Antibody mutations against the Gemmobacter caeni tail assembly chaperone

The target, a tail assembly chaperone from Gemmobacter caeni or possibly one domain of it: MRKISDLPFVKTNGKELHIWAPEVTGDYQKDCATGNAYAADLVKFMEETGNPTVFAHIVKAMPAKTGAVEIGFLTAIAMKAVGLRYPAA

The starting antibody Fv, numbered sequentially along each chain (H: heavy, L: light; unprefixed residues are the target's): VH: EVQLVESGGGLVKPGGSLKLSCTASGFTFSSYNMSWVRQTPEKRLEWVAFIQYKGKYIYYPDTVKGRFTISRDNAENTLYLQMSSLKSEDTAIYYCARLYQPYFDYWGLGTTLTVSS VL: DIQMTQSPSSLSASLGGRVTITCKASQDVRDDVAWYQHKPGKGPRLLIHYASTLAPGIPSRFSGSGSGRDYSFSISNLEPEDVATYYCLQTFDGRSFGAGTKLELK

In silico complex, binder last:
């Protein structure tokens, strides 16, 4: 089973874990695509571990002024939720 | 009401095999990830297997990897644990547990496995 | 792997009293801590999740608190039915149980 530190946007310094430490270039399209890729990896991680709460921890760790990586990440999660929308039971 | 009923425990010699079953009722079994958790004679709880609600993802800790196989039959509302190459350290009460998000919200009554000569 | 160090291993308290059990995580577990009650012949029962949220149907005399690495669980107004073993569980990264605390009444 993968650990949180195996996610590409997570960095560790000794015992300190930074759950949201993305690579940022300043190029909007490139950074948005990075966010999309991060979201795909997180969705797989949540399915593999049965731990959806990690998403809340990631969002809490994002900066108040979200950049293209954050927008790409959150939009991709939202698109997954819309694309996976199920009929009401 | 949610019910989980384990069965299949017993006495087995080292190196032997045994298959545990857990029958679920009172909820939509096919919508929930499931686990096996065991309590050792020392009263420690150990997570020993995970299976995703559709069976796509399966995990074991190193202590049982290669010896235990978790499976599910969503049509029969049944969770299984096939155990082989059993060791004395596998002696425990085995619980079927339902996962709700990251934690275990309902557990069965347990079935006892004893591995001894 | 995240280790949960649970203290004490056992305790004895008077009916109507209050007890506190602690778990210390080997790293910050972001409040992803659950507490379980276990009685012989039964399966564990979820009491608290996300450090402080009571599970459905659990009386408010059970409570949880803490943050970071340090978490506490308390029972007030102890009743005879509270005789049990109590376990913490972290779910932040993997799943790790504390060693358990056996509670007895004097």
């Amino acid at each position: 089973m993968r650990k949180i530190s195996d996610l590409p946007f997570v960095k560790t310094n000794g015992k300190e874990l930074h759950i949201w430490a993305p690579e940022v270039t300043g190029d909007y399209q490139k950074d948005c695509a990075t966010g999309n890729a991060y979201a795909a990896d997180l969705v797989k991680f949540m399915e593999e571990t049965g731990n959806p709460t990690v998403f809340a921890h990631i969002v809490k760790a994002m900066p108040a002024k979200t950049g293209a990586v954050e927008i790409g990440f959150l939009t991709a999660i939202a698109m997954k939720a819309v694309g996976l929308r199920y009929p009401a039971a | 009401e949610v019910q989980l009923v384990e069965s299949g425990g017993g006495l087995v010699k080292p190196g032997g095999s045994l298959k545990l079953s857990c029958t679920a009722s009172g909820f939509t079994f096919s919508s929930y990830n499931m686990s096996w958790v065991r309590q050792t004679p020392e009263k420690r709880l150990e997570w020993v297997a995970f299976i995703q609600y559709k069976g796509k993802y399966i995990y074991y800790p190193d202590t049982v990897k290669g010896r235990f196989t978790i499976s599910r039959d969503n049509a029969e509302n049944t969770l299984y644990l096939q155990m082989s190459s059993l060791k004395s350290e596998d002696t425990a009460i085995y619980y079927c547990a339902r996962l709700y998000q990251p934690y275990f919200d309902y557990w069965g009554l347990g079935t006892t496995l004893t591995v001894s000569s | 792997d995240i280790q949960m160090t649970q203290s004490p291993s056992s305790l004895s308290a008077s009916l109507g009293g209050r007890v506190t059990i602690t778990c210390k995580a080997s790293q910050d577990v972001r409040d992803d801590v659950a507490w379980y009650q276990h009685k012989p012949g039964k399966g564990p029962r979820l009491l608290i999740h996300y450090a402080s949220t009571l599970a459905p149907g659990i009386p408010s005399r059970f409570s949880g608190s803490g943050s970071g690495r340090d978490y506490s669980f308390s029972i007030s107004n102890l009743e005879p039915e509270d005789v049990a073993t109590y376990y913490c569980l972290q779910t932040f990264d993997g799943r790790s149980f504390g060693a358990g605390t056996k509670l007895e009444l004097k």

All structures and outcomes here were predicted by a model, and none was measured.

(1) L:Y50F with L:D93Y scored far below the starting design, which remained the parent. L:Tyr50 had made no steady contact, whereas L:Asp93 had packed against the target's Lys3 and Ile4 and hydrogen-bonded to the Ile4 backbone. Losing that bond may have mattered, but the mutant could not be placed reliably on the target, so its contacts are unknown.

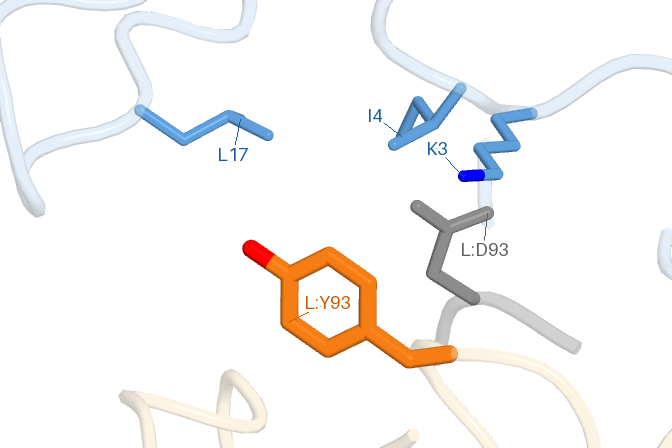
L:D93Y near Lys3, Ile4 and Leu17, with the old side chain gray, the new one orange and target residues blue. Here and below, any dashes link polar atoms that lie close in one sampled model; a bond that most other predictions lack is treated as absent in the text.

(2) With H:F50Y and H:P102S, predicted affinity increased, and this mutant became the parent. In CDR-H2, H:Phe50 had rested on Thr49 and Gly50. Tyrosine kept that packing, reached Met1 and hydrogen-bonded to the backbone of Glu47 and Gly50. Backbone carbonyls at the end of a helix are good partners for a hydroxyl. In CDR-H3, H:Ser102 only grazed Gly50 through Thr53, where proline had packed against Asn51. The tyrosine seems the likelier contributor, though it was not tested alone.

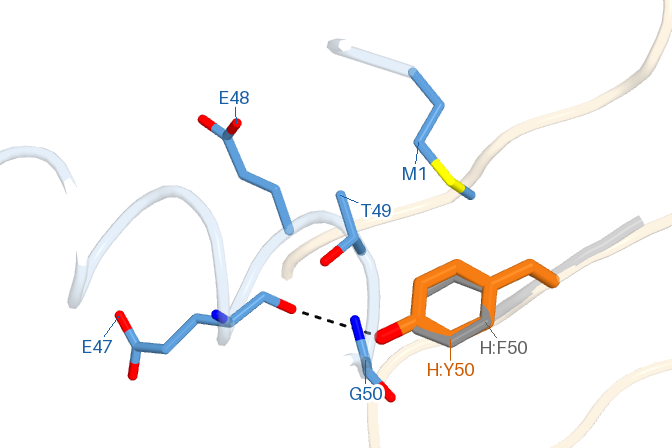
H:F50Y beside Met1 and Glu47 through Gly50.

(3) H:Y50F, L:R30Y and L:R95Y weakened the modelled interaction and were dropped. Without the hydroxyl, H:Phe50 lost its backbone bonds and only brushed the target. In CDR-L3, L:Tyr95 gave up the arginine's bonds to the Thr49 and Gly50 backbone, and L:Asp93 let go of Ile4. In CDR-L1, L:Tyr30 kept the Leu17 backbone bond and added packing on Leu17 and Ile19, apparently too little to compensate.

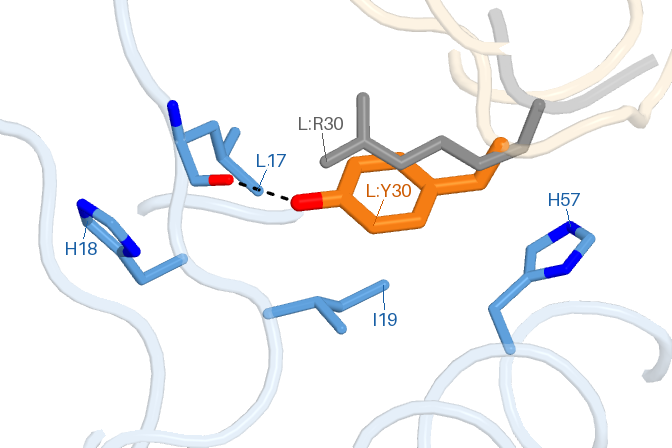
L:R30Y beside Leu17, His18, Ile19 and His57.

(4) L:R30L and L:G94V left predicted affinity about unchanged, so the parent stayed. L:Leu30 traded the arginine's bond to the Leu17 backbone for nonpolar contact with Leu17 and Ile19, still touching His57. L:Val94 just reached Lys3, while H:Tyr50 lost its Glu47 bond. Gains and losses may have cancelled.

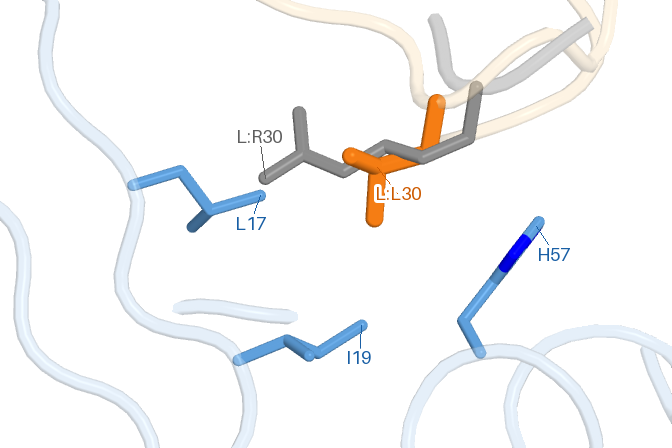
L:R30L beside Leu17, Ile19 and His57.

(5) The combination of H:Y59S, L:D28E and L:G94V scored above the parent and replaced it. H:Tyr59 had lain against Met1 and Glu48; the smaller serine still touched Met1 and hydrogen-bonded to the Glu48 backbone. L:Val94 added nonpolar packing on Met1, which glycine had not offered, while L:28 stayed out of contact. Nearby, H:Gln52 gained a bond to Glu47 and H:Ser102 to Asn51, although H:Tyr50 lost its Gly50 bond. Shrinking H:59 may have made room for valine beside Met1.

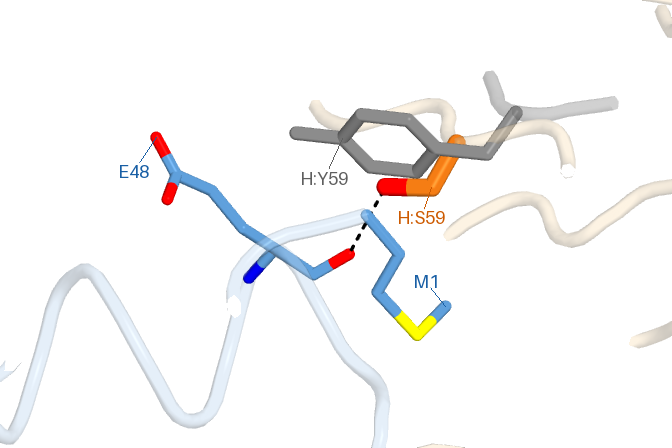
H:Y59S beside Met1 and Glu48.

(6) Predicted affinity fell sharply with L:F92A and L:D93G, and the parent was kept. L:Phe92 had packed against Ile4, Ile19 and His57, a patch that alanine could not reach. L:Gly93 lost the aspartate's hold on Lys3 and Ile4, and the salt bridge from L:Asp1 to Lys3 also disappeared. Together the truncations probably removed much of the support CDR-L3 provided.

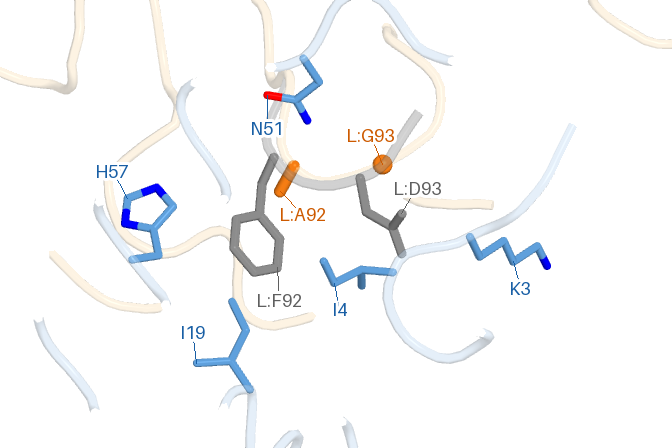
L:F92A and L:D93G near Lys3, Ile4, Ile19, Asn51 and His57.

(7) H:N33S, H:S59I and H:S102G were computed to be strongly unfavorable and were discarded. H:Ile59 still touched Met1 but had no hydroxyl for the Glu48 backbone. H:Gly102 exchanged the serine's bonds to Asn51 and Thr53 for a backbone bond to Gly50, and H:Ser33 lost a marginal contact with Gly50. H:Gln52 also released Glu47, so the cost may have come from a general thinning of polar contacts.

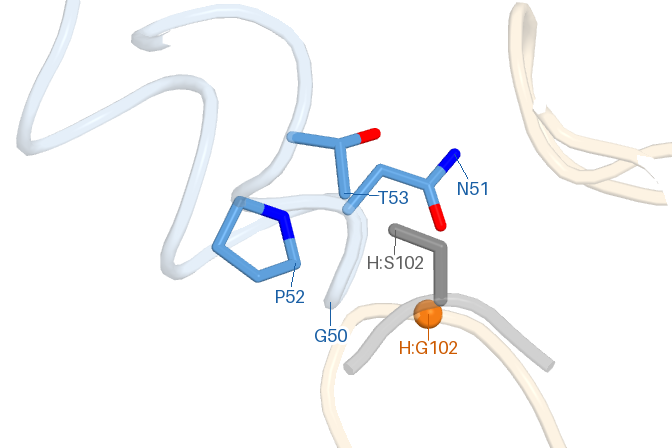
H:S102G beside Gly50 through Thr53.

(8) The mutant carrying H:S59L, L:R30Y and L:V94D scored well below the parent, which stayed. H:Leu59 lost Met1 and the Glu48 bond, settling on Thr49 instead. L:Asp94 formed a salt bridge with Lys3 but abandoned Met1, and L:Tyr30 again added packing on Leu17. An exposed salt bridge often gains little over contact with water, and here it apparently could not offset the losses around Met1 and Glu48.

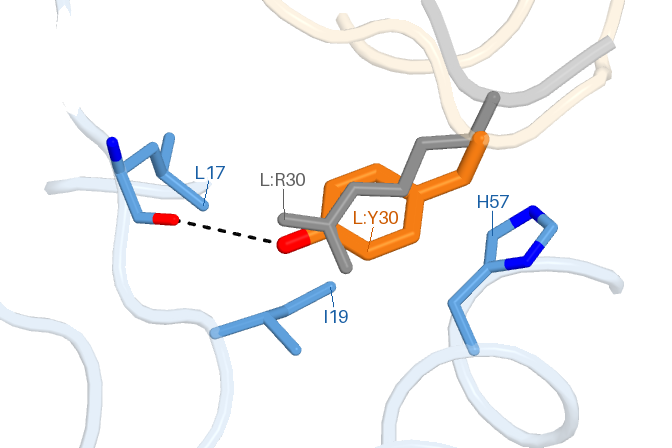
L:R30Y beside Leu17, Ile19 and His57.

(9) H:S59A, L:F92Y and L:R95Q made the modelled interaction much weaker and were not kept. L:Tyr92 reproduced the phenylalanine's contacts, which casts suspicion on the other mutations. H:Ala59 retained Met1 without the Glu48 bond, and L:Gln95 made no steady contact. Glutamine is shorter than arginine and uncharged, so it may be a poorer partner for the Thr49 and Gly50 carbonyls.

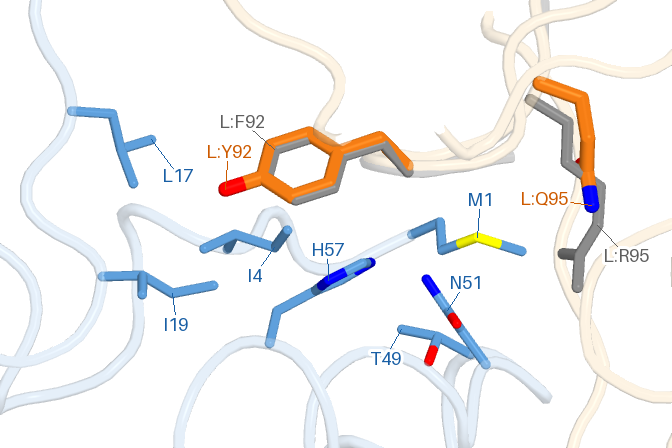
L:F92Y and L:R95Q with Met1, Ile4, Leu17, Ile19, Thr49, Asn51 and His57.

(10) H:S102G paired with L:D93N decreased predicted affinity, leaving the parent in place. Glycine again swapped the Asn51 and Thr53 bonds for a backbone bond to Gly50, and L:Arg95 lost its own bond to Gly50. L:Asn93 preserved the aspartate's contacts but removed a negative charge beside Lys3. Either mutation could account for the decline.

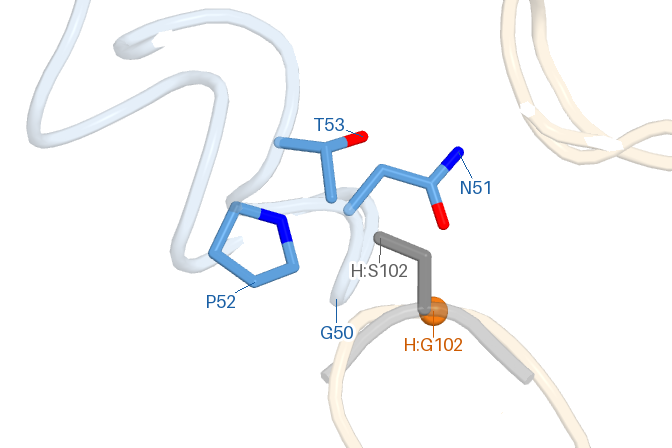
H:S102G near Gly50, Asn51, Pro52 and Thr53.

(11) H:Y50R and L:F92L scored far below the parent and were set aside. H:Arg50 bonded to the backbone of Glu47, Glu48 and Thr49, but H:Ser59 lost its Glu48 bond and H:Ser102 its hold on Asn51. L:Leu92 retained Ile4 and His57 without reaching Ile19. New hydrogen bonds can come at the expense of neighboring ones, and both aromatic rings may also have supplied a better fit.

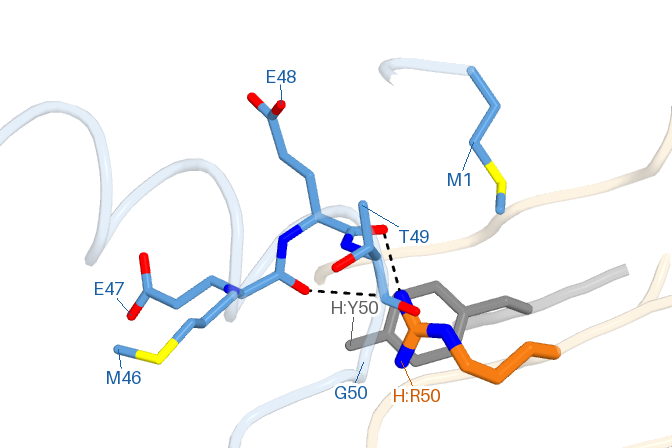
H:Y50R beside Met1 and Met46 through Gly50.

(12) A large drop in predicted affinity followed H:S102P, L:D93F and L:R95M, so the parent stood. H:Pro102 packed on Asn51 without the serine's hydrogen bonds. L:Phe93 left Lys3 and Ile4 for Leu17, and L:Met95 had no lasting contact. Each mutation put a nonpolar side chain where a polar one had been bonding to the target, which plausibly explains the result.

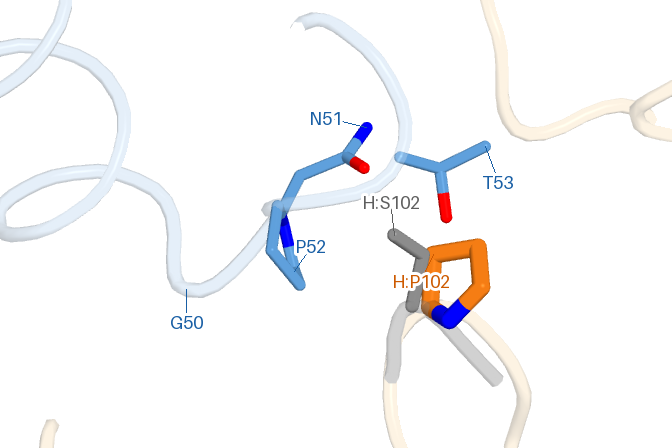
H:S102P beside Gly50 through Thr53.

(13) With H:Y53R and H:K54R the modelled interaction got stronger, giving a new parent. H:Tyr53 had only skimmed Glu47, whereas arginine formed a salt bridge with it. H:54 made no steady contact before or after. H:Tyr50 regained Met1 and its Gly50 bond, and H:Tyr57 reached Lys44, although H:Ser102 lost its bonds to Asn51 and Thr53. Charge pairing with Glu47 is the simplest explanation, but the arginines were never separated.

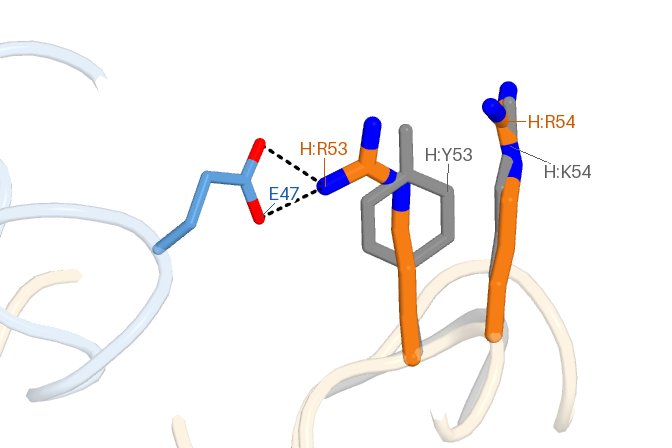
H:Y53R and H:K54R shown with Glu47.

(14) H:Y50M, L:D93Y and L:V94I proved highly unfavorable in the prediction and were rejected. H:Met50 made only glancing contact with Glu47 through Gly50 and lacked the tyrosine's backbone bonds. L:Tyr93 kept Lys3 but lost Ile4. L:Ile94 still packed on Met1 and added a backbone bond to Asn51, so the first two mutations look more responsible.

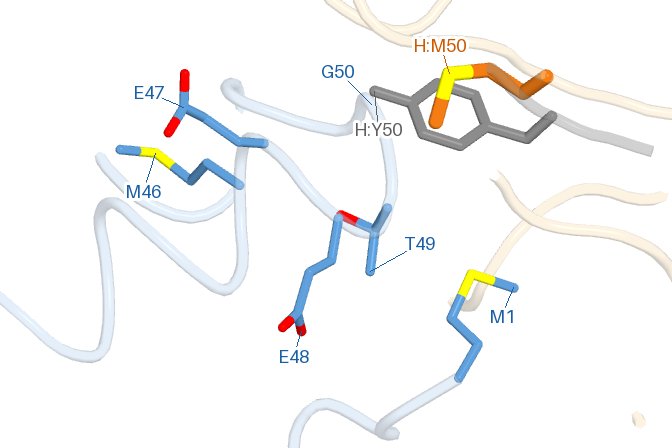
H:Y50M beside Met1 and Met46 through Gly50.

(15) Under H:Y50N and L:V94F, predicted affinity decreased greatly, and the parent was retained. Asparagine can donate hydrogen bonds, but it was probably too short to reach the tyrosine's partners and scarcely met Thr49 and Gly50. The salt bridge from H:Arg53 to Glu47 was lost too. L:Phe94 spread across Met1, Arg2 and Lys3 without rescuing the mutant.

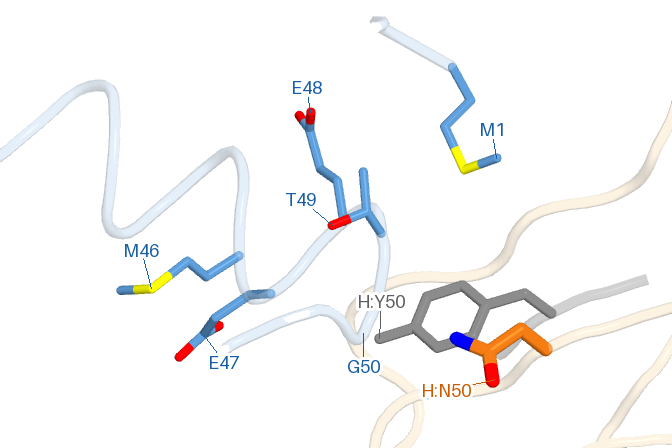
H:Y50N beside Met1 and Met46 through Gly50.

(16) H:Y50T, H:Y57H and H:Q101L together scored far below the parent and were not carried forward. H:Thr50 lost steady contact altogether, suggesting that a hydroxyl here needs the ring's reach. H:His57 bonded to Glu47 but no longer packed on Lys44, and H:101 remained peripheral. H:Gln52, H:Arg53 and H:Ser59 all lost their polar contacts with Glu47 or Glu48.

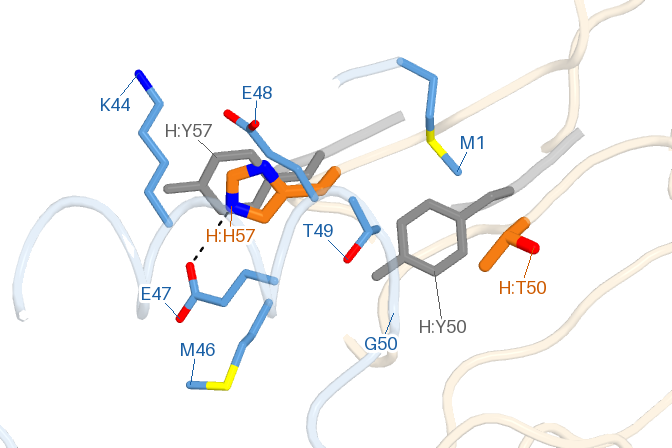
H:Y50T and H:Y57H near Met1, Lys44 and Met46 through Gly50.

(17) L:R30V and L:F92L weakened the modelled interaction considerably, and the parent held. L:Val30 stayed on His57, bonding through its backbone, but lost the bond to Leu17. L:Leu92 kept Ile4 while losing Ile19 and His57, and across the interface the H:Arg53 salt bridge disappeared. As in mutant 11, leucine covered less of the patch than phenylalanine, a likely part of the cost.

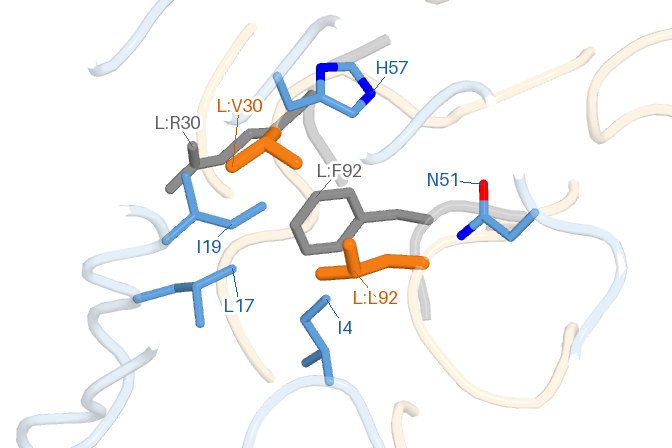
L:F92L and L:R30V near Ile4, Leu17, Ile19, Asn51 and His57.

The best design was mutant 13, which scored far above the start and had a confidently predicted interface. It carried H:F50Y, H:Y53R, H:K54R, H:Y59S, H:P102S, L:D28E and L:G94V.

Its sequence: VH: EVQLVESGGGLVKPGGSLKLSCTASGFTFSSYNMSWVRQTPEKRLEWVAYIQRRGKYISYPDTVKGRFTISRDNAENTLYLQMSSLKSEDTAIYYCARLYQSYFDYWGLGTTLTVSS VL: DIQMTQSPSSLSASLGGRVTITCKASQEVRDDVAWYQHKPGKGPRLLIHYASTLAPGIPSRFSGSGSGRDYSFSISNLEPEDVATYYCLQTFDVRSFGAGTKLELK

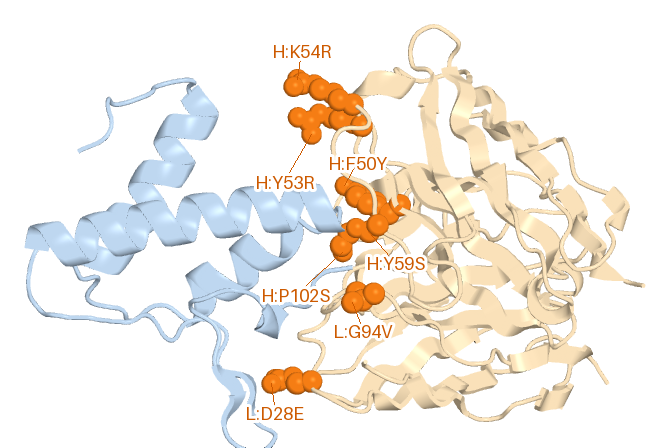
The final complex, with the target pale blue, the antibody pale orange and side chains that differ from the start as orange spheres.

Because mutations always came in groups, the preferences at single positions are inferences. Around the target's Glu47 through Gly50, the predictions favor side chains that can reach the backbone and donate hydrogen bonds: tyrosine at H:50, a small serine at H:59 and arginine at L:95. They also favor H:Gln52 and a positive H:Arg53 facing the Glu47 side chain, with H:Tyr57 lying along the helix. Serine was preferred at H:102 beside Asn51, although its bonds varied between models.

On the light chain, the predictions favor an aromatic ring at L:92 against Ile4, Ile19 and His57, aspartate at L:93 beside Lys3 and Ile4, and valine at L:94 on Met1. L:Asp1 paired with Lys3 and L:Asp32 with His57 in the final model. L:30 looked more tolerant, since leucine replaced arginine in a mutant with little predicted change.

The predictions argue against replacing H:Tyr50 or L:Arg95, making H:59 nonpolar, shrinking L:92 or putting an aromatic residue at L:93. Extra contacts elsewhere did not make up for those changes in any mutant tried.